# Side-chain changes in a nanobody against UPF0235 protein BAL199_14277

The starting design is a nanobody (VHH) modelled against the strands and neighbouring loops of its target, UPF0235 protein BAL199_14277.

Starting design: EVQLVESGGGVVQPGRSLRLSCAASGFTFSKSIMHWVRQAPGKGLEWIGNIDSKGYAFYNPSLKSLVTISRDDSTNTLYLQMNSLRAEDTAIYYCARGKSDDYYGGSPDELDSWGKGTLVTVSS

Target: MSVITPFQAGPGGVRAAVKVTPKAAADRIRGVVQDEAGVAWLQVSVTAVPEDGRANKAVTALLAKRWRVPKSSIEIVQGTTERRKVLLVRSDDTAALTARLQTWLTSEGTSA

Backbone model:
């Protein structure tokens, strides 16, 4: 059985499927849920409003901190104006980053 | 008129590989997110994955190790490479265009144009 993961290795880095809830009570990572199409989404809430890129900035900052990667290495590559987003985390060693993010997911991915 | 025409289906033996093609016309292929979806006999639709306008593919996690999606914008062609085929991969394979140039745009059905499909039968 495959591990349910929002992370996929690919050209230039790791892609992460993230579903954002803006205007939440707190900045939190809420675990992973799978949609009807089979995509696993890392659920993230932020207190920021969903306007003028503020929620996007908050999500990027939160995940950079939690993933221990430079904020500048994270780019929203799809879904800039949508709650469901695909992020790219750039890396010179995509296999190593993928393994590290998978380990993070199983040990800390649901922590507040 | 939007047209998507799949080809490359047929009967293959288990363990073999197969590459499907989807010829696109009637829209700006290079700016579209393109998808592959399949439907096994008597089953619902199963999303395989997509590829965005910059060439970044994203897959159904359960199929990622078995498939590769690519595109050639100079020939308006979408591809699906399938490896190590099993009997359970027998299905009609469809290419489809996303409704939005963003990934998973909003709450509506995300696919607006479909091909007629190409049948792949994995049988010994």

Residues are numbered sequentially along each chain, without an antibody scheme. In the binder's CDR2, D52, Y56 and F58 cover a patch that includes the target's Q8, R15, V77 and Q78, while Y59 makes a backbone hydrogen bond to Q8. Framework residues W47 and P61 rest against target V39, and K64 against target Q8. From CDR3, D102 reaches the target loop around G79, Y104 lies on target V39 and W41, and E110 pairs with target R84.

All structures here are computed, and every effect on binding is a prediction rather than a measurement. Each mutant is made from, and compared with, the best design so far, called the reference.

1. What does I33S/D102R/G106Y do to the starting design? Predicted binding is greatly reduced. In the reference, I33 of CDR1 grazes target Q78, D102 of CDR3 lies against target G79 and hydrogen-bonds to T81, and G106, also in CDR3, has no steady partner. The mutant cannot be placed on the target with confidence. A long, positive arginine may not fit where a short acid meets the loop, but the three changes cannot be separated.

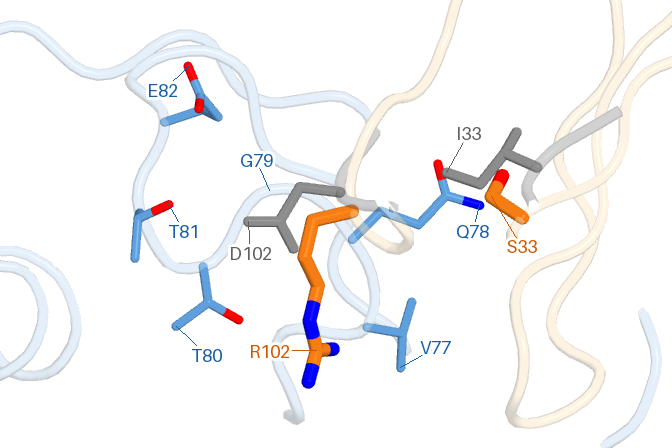
D102R and I33S are shown with old side chains in gray, new ones in orange, and target residues V77 through E82 in blue. The close-ups each come from a single predicted structure, whose polar contacts are dashed; the discussion ignores those that don't recur across predictions.

2. How does A57S, in CDR2, fare? Predicted binding is essentially unchanged, and the reference stays. Alanine only brushes target R15, and serine is just as lightly engaged with R15 and Q78. The added hydroxyl appears small enough to fit, but finds no hydrogen-bond partner on the target.

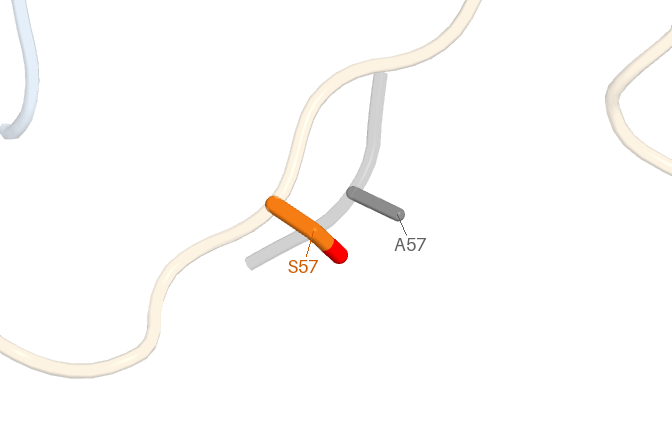
A57S is shown with no target residue close enough to be drawn.

3. What follows from I33Y/E110W? The pair reduces predicted binding. Both changes bring in large rings, one at the light contact between CDR1 and target Q78, the other at the salt bridge between CDR3 and target R84. Tryptophan cannot replace the charge of glutamate, and either ring could crowd its neighbours. With no reliable model of the complex, the cause remains open.

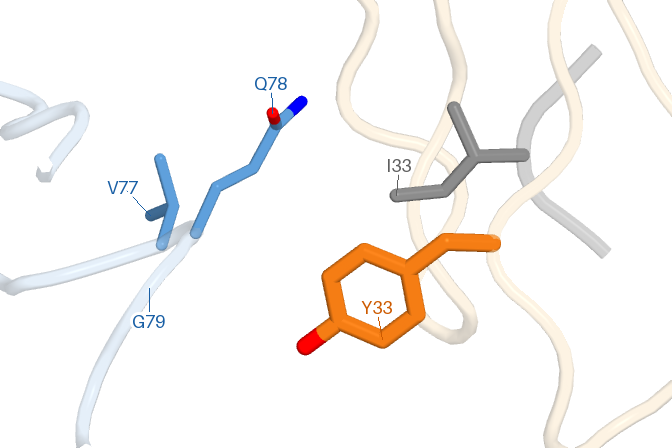
I33Y is shown beside target V77, Q78 and G79.

4. What is the effect of A57E/D102Y/G106D? There is a large reduction in predicted binding, and no dependable pose emerges. Of the three original residues, only D102 is firmly engaged, through target G79 and T81. Replacing that compact hydrogen-bond acceptor with a ring is a plausible cause, although the new acids in CDR2 and CDR3 may contribute.

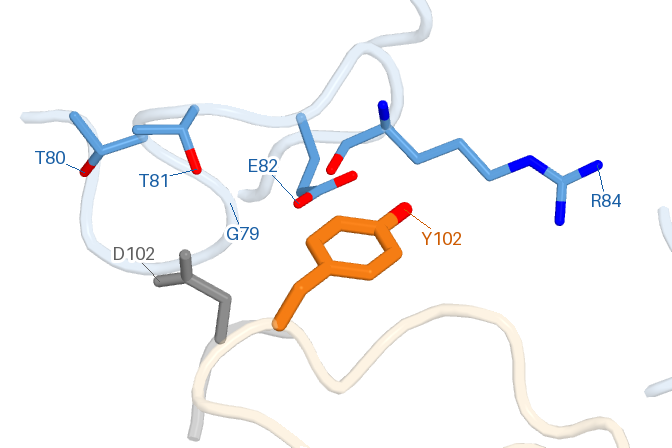
D102Y is shown with target G79, T80, T81, E82 and R84.

5. What happens with F58L, in CDR2? It leaves predicted binding about the same and is not kept. The phenyl ring spans target Q8, R15, A17 and V39, whereas the smaller leucine reaches only Q8. Elsewhere, binder I33 settles against target Q78, while D102 eases off target G79 and E110 loses its salt bridge to target R84. The contacts do not explain why these losses cost so little.

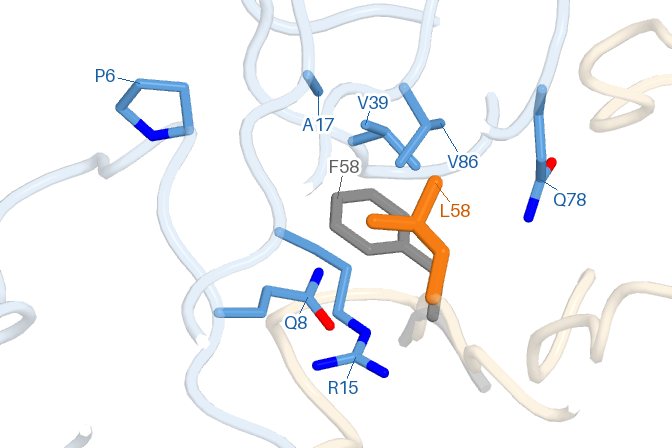
F58L is shown among target residues including Q8, R15, A17 and V39.

6. How does the design respond to Y104A/G106T, both in CDR3? Predicted binding is greatly improved, and this mutant becomes the reference. Tyrosine lies on target V39 and W41, but alanine sits against Q78 instead, as binder I33 now does too. Where glycine has no steady contact, T106 hydrogen-bonds to target D35 and touches V39. Threonine suits such a spot, offering a hydroxyl to the acid and a methyl to the valine. Removing the ring may also let CDR3 settle closer, though neither change is tested alone.

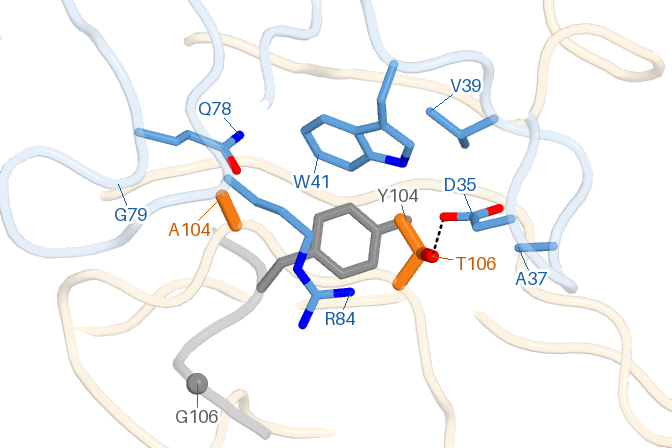
Y104A and G106T are shown with target residues including D35, V39, W41 and Q78.

7. What comes of K54Y/Y56E, both in CDR2? Predicted binding is sharply reduced. In the reference, K54 forms a salt bridge with target E75, and the Y56 ring rests on target R15, V77 and L88. The mutant has no trustworthy pose, but its chemistry suggests two penalties: the charge pair is gone, and a carboxylate replaces a ring on a partly hydrophobic surface.

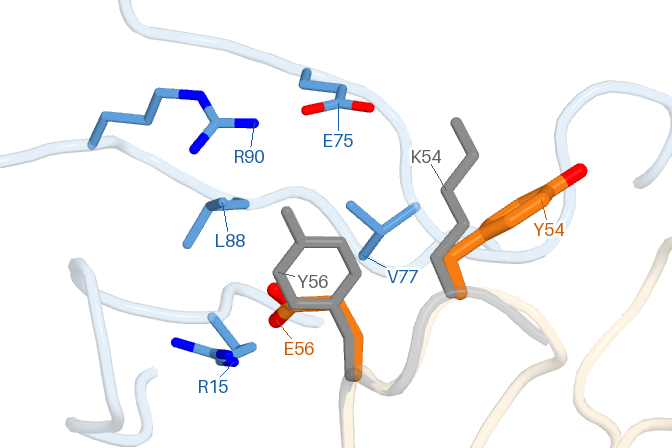
Y56E and K54Y are laid onto the earlier design's pose, near target R15, E75, V77, L88 and R90.

8. Where does F58L/A104F leave the design? Its predicted binding is reduced. In CDR2, leucine keeps target Q8 but gives up R15, A17, V39 and V86. In CDR3, phenylalanine keeps target Q78 and extends to W41 and V86. The wider reach at 104 either fails to repay the loss at 58 or is itself a burden, and this pair cannot distinguish the two.

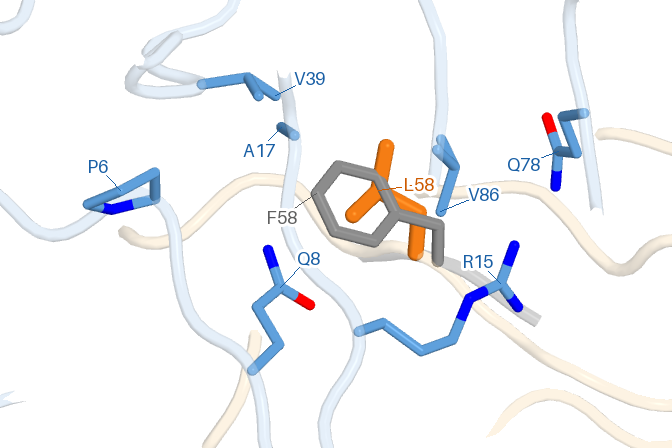
F58L is shown near target Q8, R15, A17, V39 and V86.

9. What does A57W do in CDR2? It reduces predicted binding. Tryptophan reaches target G10, P11 and R15, with a backbone hydrogen bond to R15, and binder Y56 gains a backbone hydrogen bond to target Q78. However, the binder's I33, K54 and F58 lose their contacts with the target's Q78, E75 and R15, respectively. The bulky ring seems to win its place by disturbing the surrounding interface.

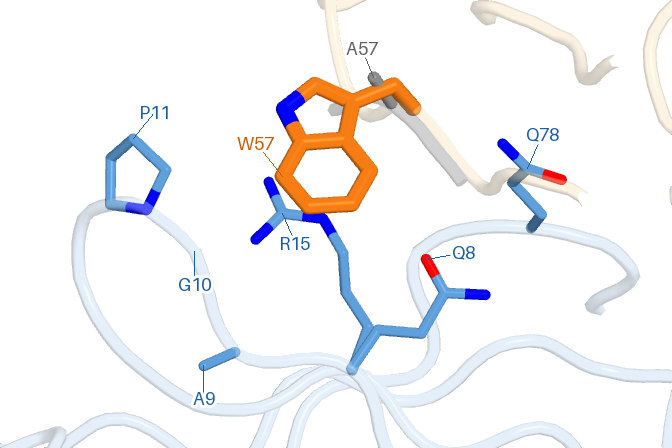
A57W is shown with target Q8 through P11, R15 and Q78.

10. What is the result of N50G, also in CDR2? Predicted binding is greatly reduced. N50 hydrogen-bonds to target Q78 in the reference, and the glycine mutant yields no convincing complex. Amides make good partners because each can both donate and accept a hydrogen bond. This single change suggests that the pairing matters, although glycine could also loosen the binder's backbone.

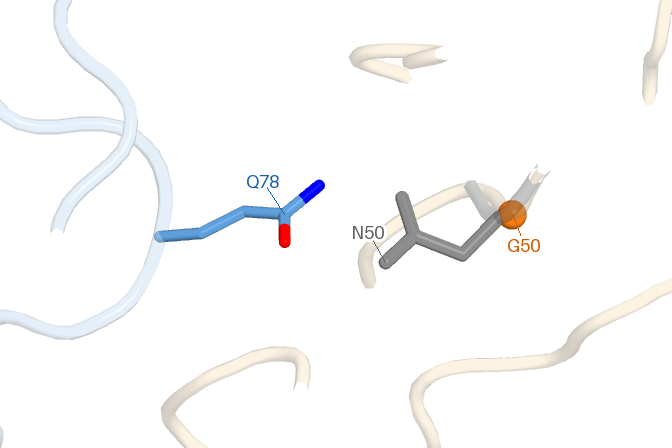
N50G is laid onto the earlier design's pose, beside target Q78.

11. How does Y56E/A104V compare with the reference? Its predicted binding is much reduced. In CDR3, valine touches target Q78 just as alanine does. In CDR2, glutamate forms a salt bridge with target R15 but leaves V77 and L88, and binder F58 also slips off R15. The contacts point to position 56, where a charge pair appears to be a poor substitute for a broad ring.

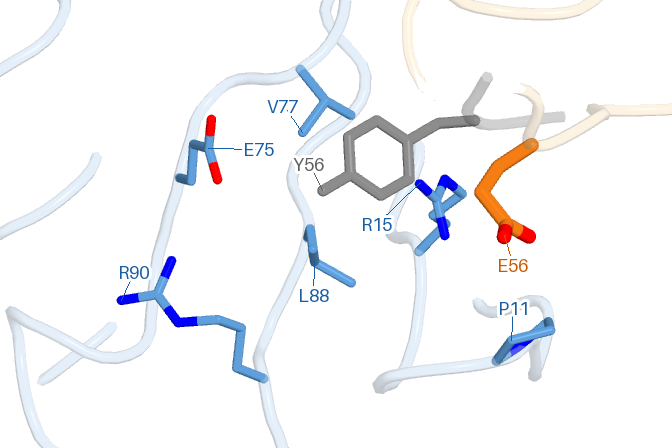
Y56E is shown among target residues including R15, E75, V77 and L88.

12. What about A104V alone? Predicted binding is practically unchanged, so alanine stays. Valine keeps the contact with target Q78 and also reaches R84, with no evident benefit. Since this small branched side chain is tolerated, Y56E is the likely source of the large loss in the previous mutant.

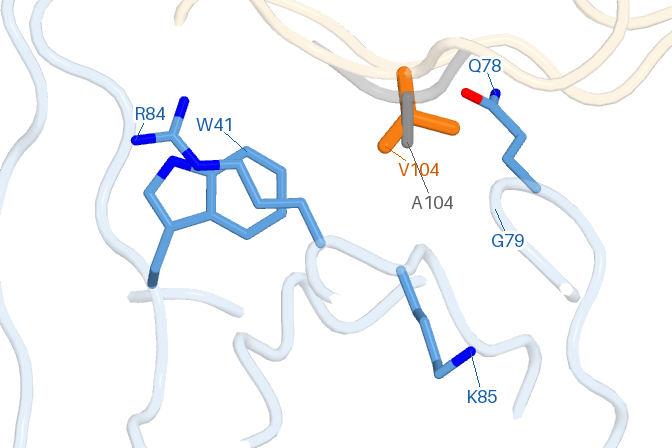
A104V is shown with target W41, Q78, G79, R84 and K85.

13. How does A57Y fare in CDR2? Predicted binding is reduced. Tyrosine trades the faint contact with target R15 for one with the loop residue P11, which does not by itself explain the decline. Taken with serine and tryptophan, the result suggests that position 57 accommodates small side chains better than large rings.

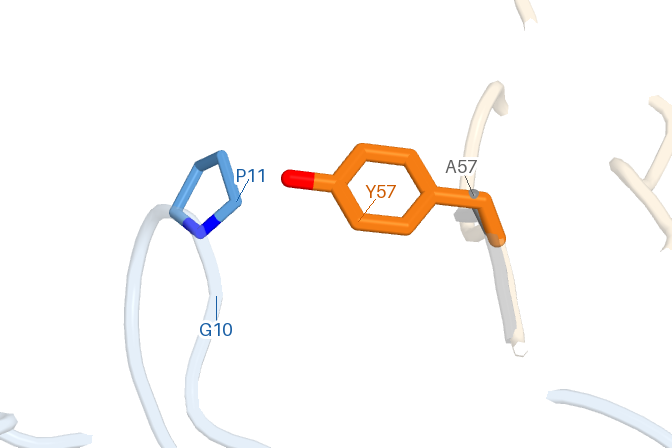
A57Y is shown next to target G10 and P11.

14. What does D52E/D102N/D112G bring? Predicted binding is improved, and all three changes enter the reference. In CDR2, the longer glutamate keeps target Q78 and extends to V77. In CDR3, D102 hydrogen-bonds to the target backbone from G79 to T81, whereas N102 makes a backbone-to-backbone bond with G79. Position 112, also in CDR3, has no steady target contact either way. The added reach at 52 may help, but this mutant alone cannot assign credit.

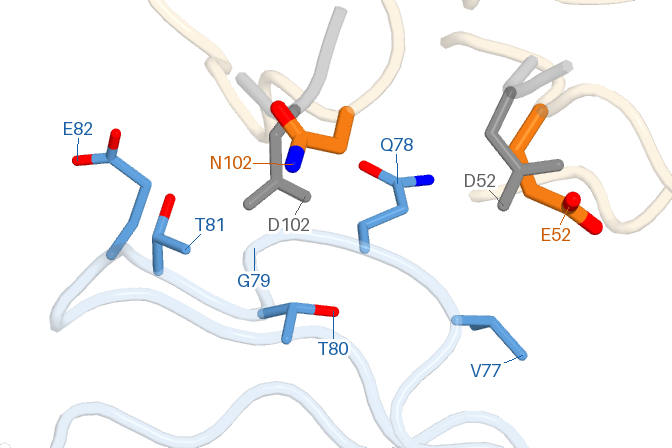
D102N and D52E are shown along target V77 through E82.

15. What happens with F58L/Y59H, neighbours in CDR2? Together they reduce predicted binding. Leucine again retains only target Q8 from the patch under the phenyl ring. Histidine preserves the backbone hydrogen bond to Q8, and binder N102 gains a hydrogen bond to target T81. The visible losses are at 58, but a preserved backbone bond does not show that the side chain at 59 is dispensable.

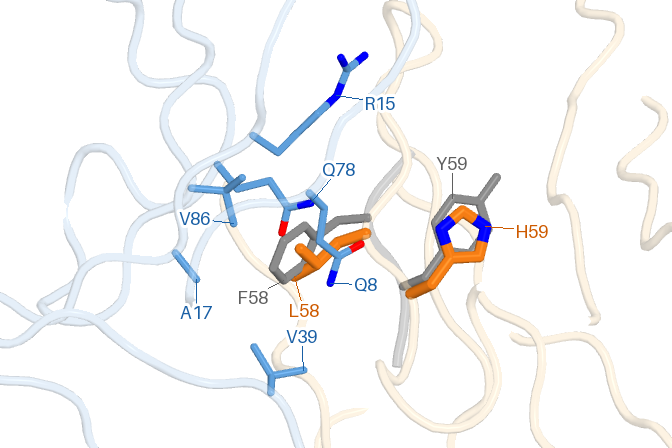
F58L and Y59H are shown with target residues including Q8, R15, V39 and V86.

16. What is the effect of E52D, which restores the starting residue? Predicted binding is reduced, so glutamate stays. Shorter by one methylene, aspartate still touches target Q78 but falls short of V77, and binder E110 loses its salt bridge to target R84. The charge is the same, so length appears to be what matters, supporting a role for D52E in mutant 14.

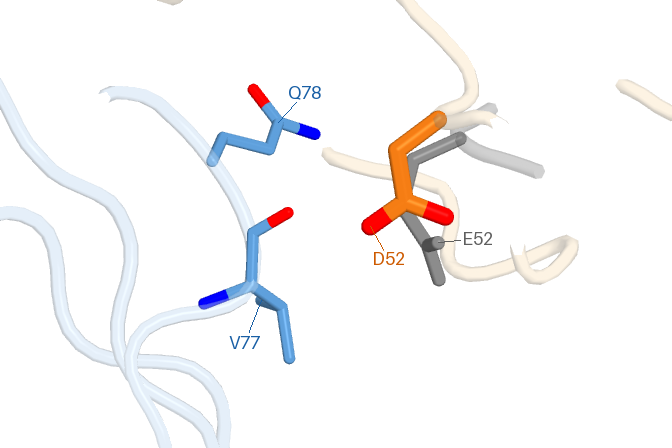
E52D is shown beside target V77 and Q78.

17. What does F58L do alone in the present reference? Predicted binding is improved, and the change is carried forward. Leucine gives up target R15, A17 and V39 but holds V86 as well as Q8, and binder N102 gains a hydrogen bond to target T81. Leucine misses V86 in mutants 5, 8 and 15, so its value may depend on surroundings that let it reach this hydrophobic neighbour. Mutant 15 differs from this one only by Y59H, which implicates histidine in that loss.

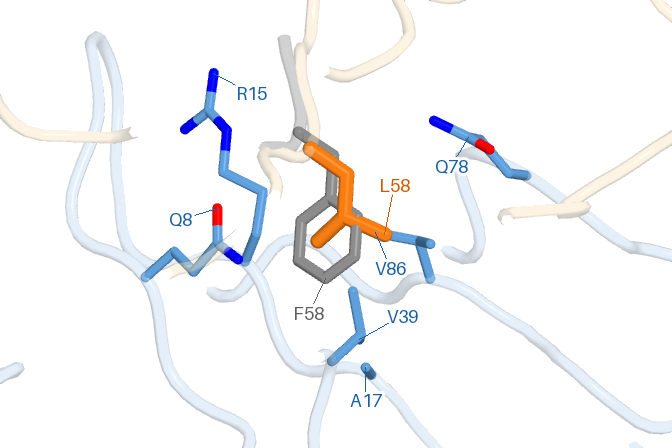
F58L is shown with target Q8, R15, A17, V39, Q78 and V86.

18. What follows from Y56I/N102W? Predicted binding is greatly reduced. In CDR2, isoleucine keeps target R15 and V77, but misses L88 and has no hydroxyl to hydrogen-bond with R90 as tyrosine does. In CDR3, tryptophan retains the backbone-to-backbone bond with target G79 but loses asparagine's close fit and other hydrogen bonds along G79 to T81. Both sites seem to need well-placed polar groups, though the share of each change is unknown.

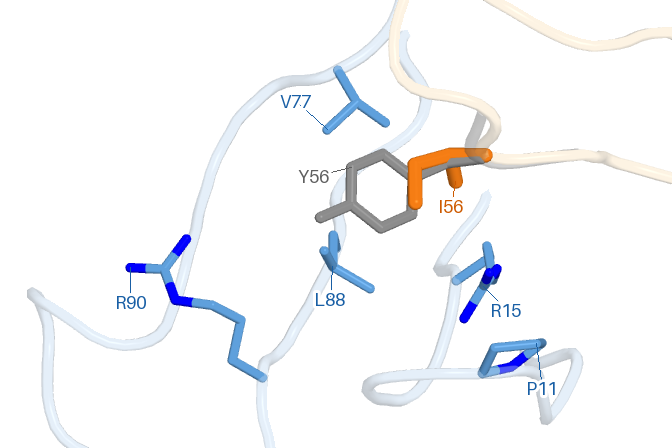
Y56I is shown with target P11, R15, V77, L88 and R90.

The best design overall is mutant 17, which carries D52E/F58L/D102N/Y104A/G106T/D112G. Its predicted binding is greatly improved over the start, and its interface is modelled with confidence.

Final design: EVQLVESGGGVVQPGRSLRLSCAASGFTFSKSIMHWVRQAPGKGLEWIGNIESKGYALYNPSLKSLVTISRDDSTNTLYLQMNSLRAEDTAIYYCARGKSDNYAGTSPDELGSWGKGTLVTVSS

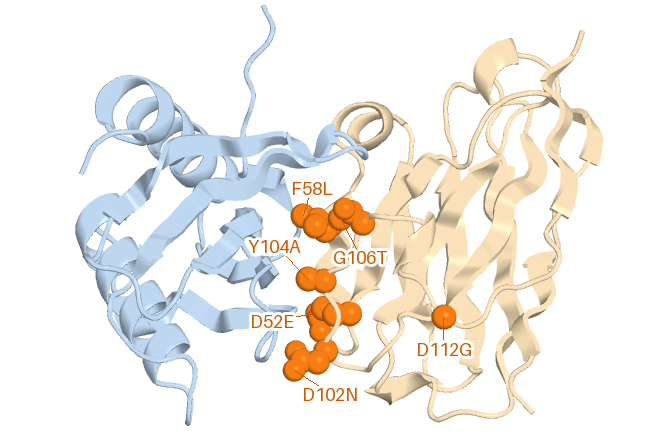
The whole final complex is shown with the target in pale blue, the binder in pale orange, and side chains that differ from the start as orange spheres.

Against this target, the predictions favor a CDR2 closely matched to the exposed strands. Target Q78 is a focal point, met by an amide at binder position 50 and a glutamate at 52 long enough to reach V77 as well, with binder I33 alongside. Tyrosine is favored at 56, where it covers target R15, V77 and L88 and bonds to R90, and it is preferred over histidine at 59. Position 57 does best when small, and leucine suits 58 where it can touch both Q8 and V86 of the target. Lysine at 54 complements target E75, though it is never tested alone, and the unvaried framework residues W47, N60 and P61 meet target A37 to V39.

In CDR3, the predictions favor compact side chains: asparagine or aspartate at 102 for the target's G79 to T81 loop, and alanine or valine at 104 together with threonine at 106 for target D35 and V39. These preferences rest mostly on combined changes. The predictions argue against glycine at 50, an acid at 56 and large rings at 57, and, less certainly, against bulk at 102 or 104. A larger side chain that touches more of the target is not expected to help if it unsettles the contacts around it.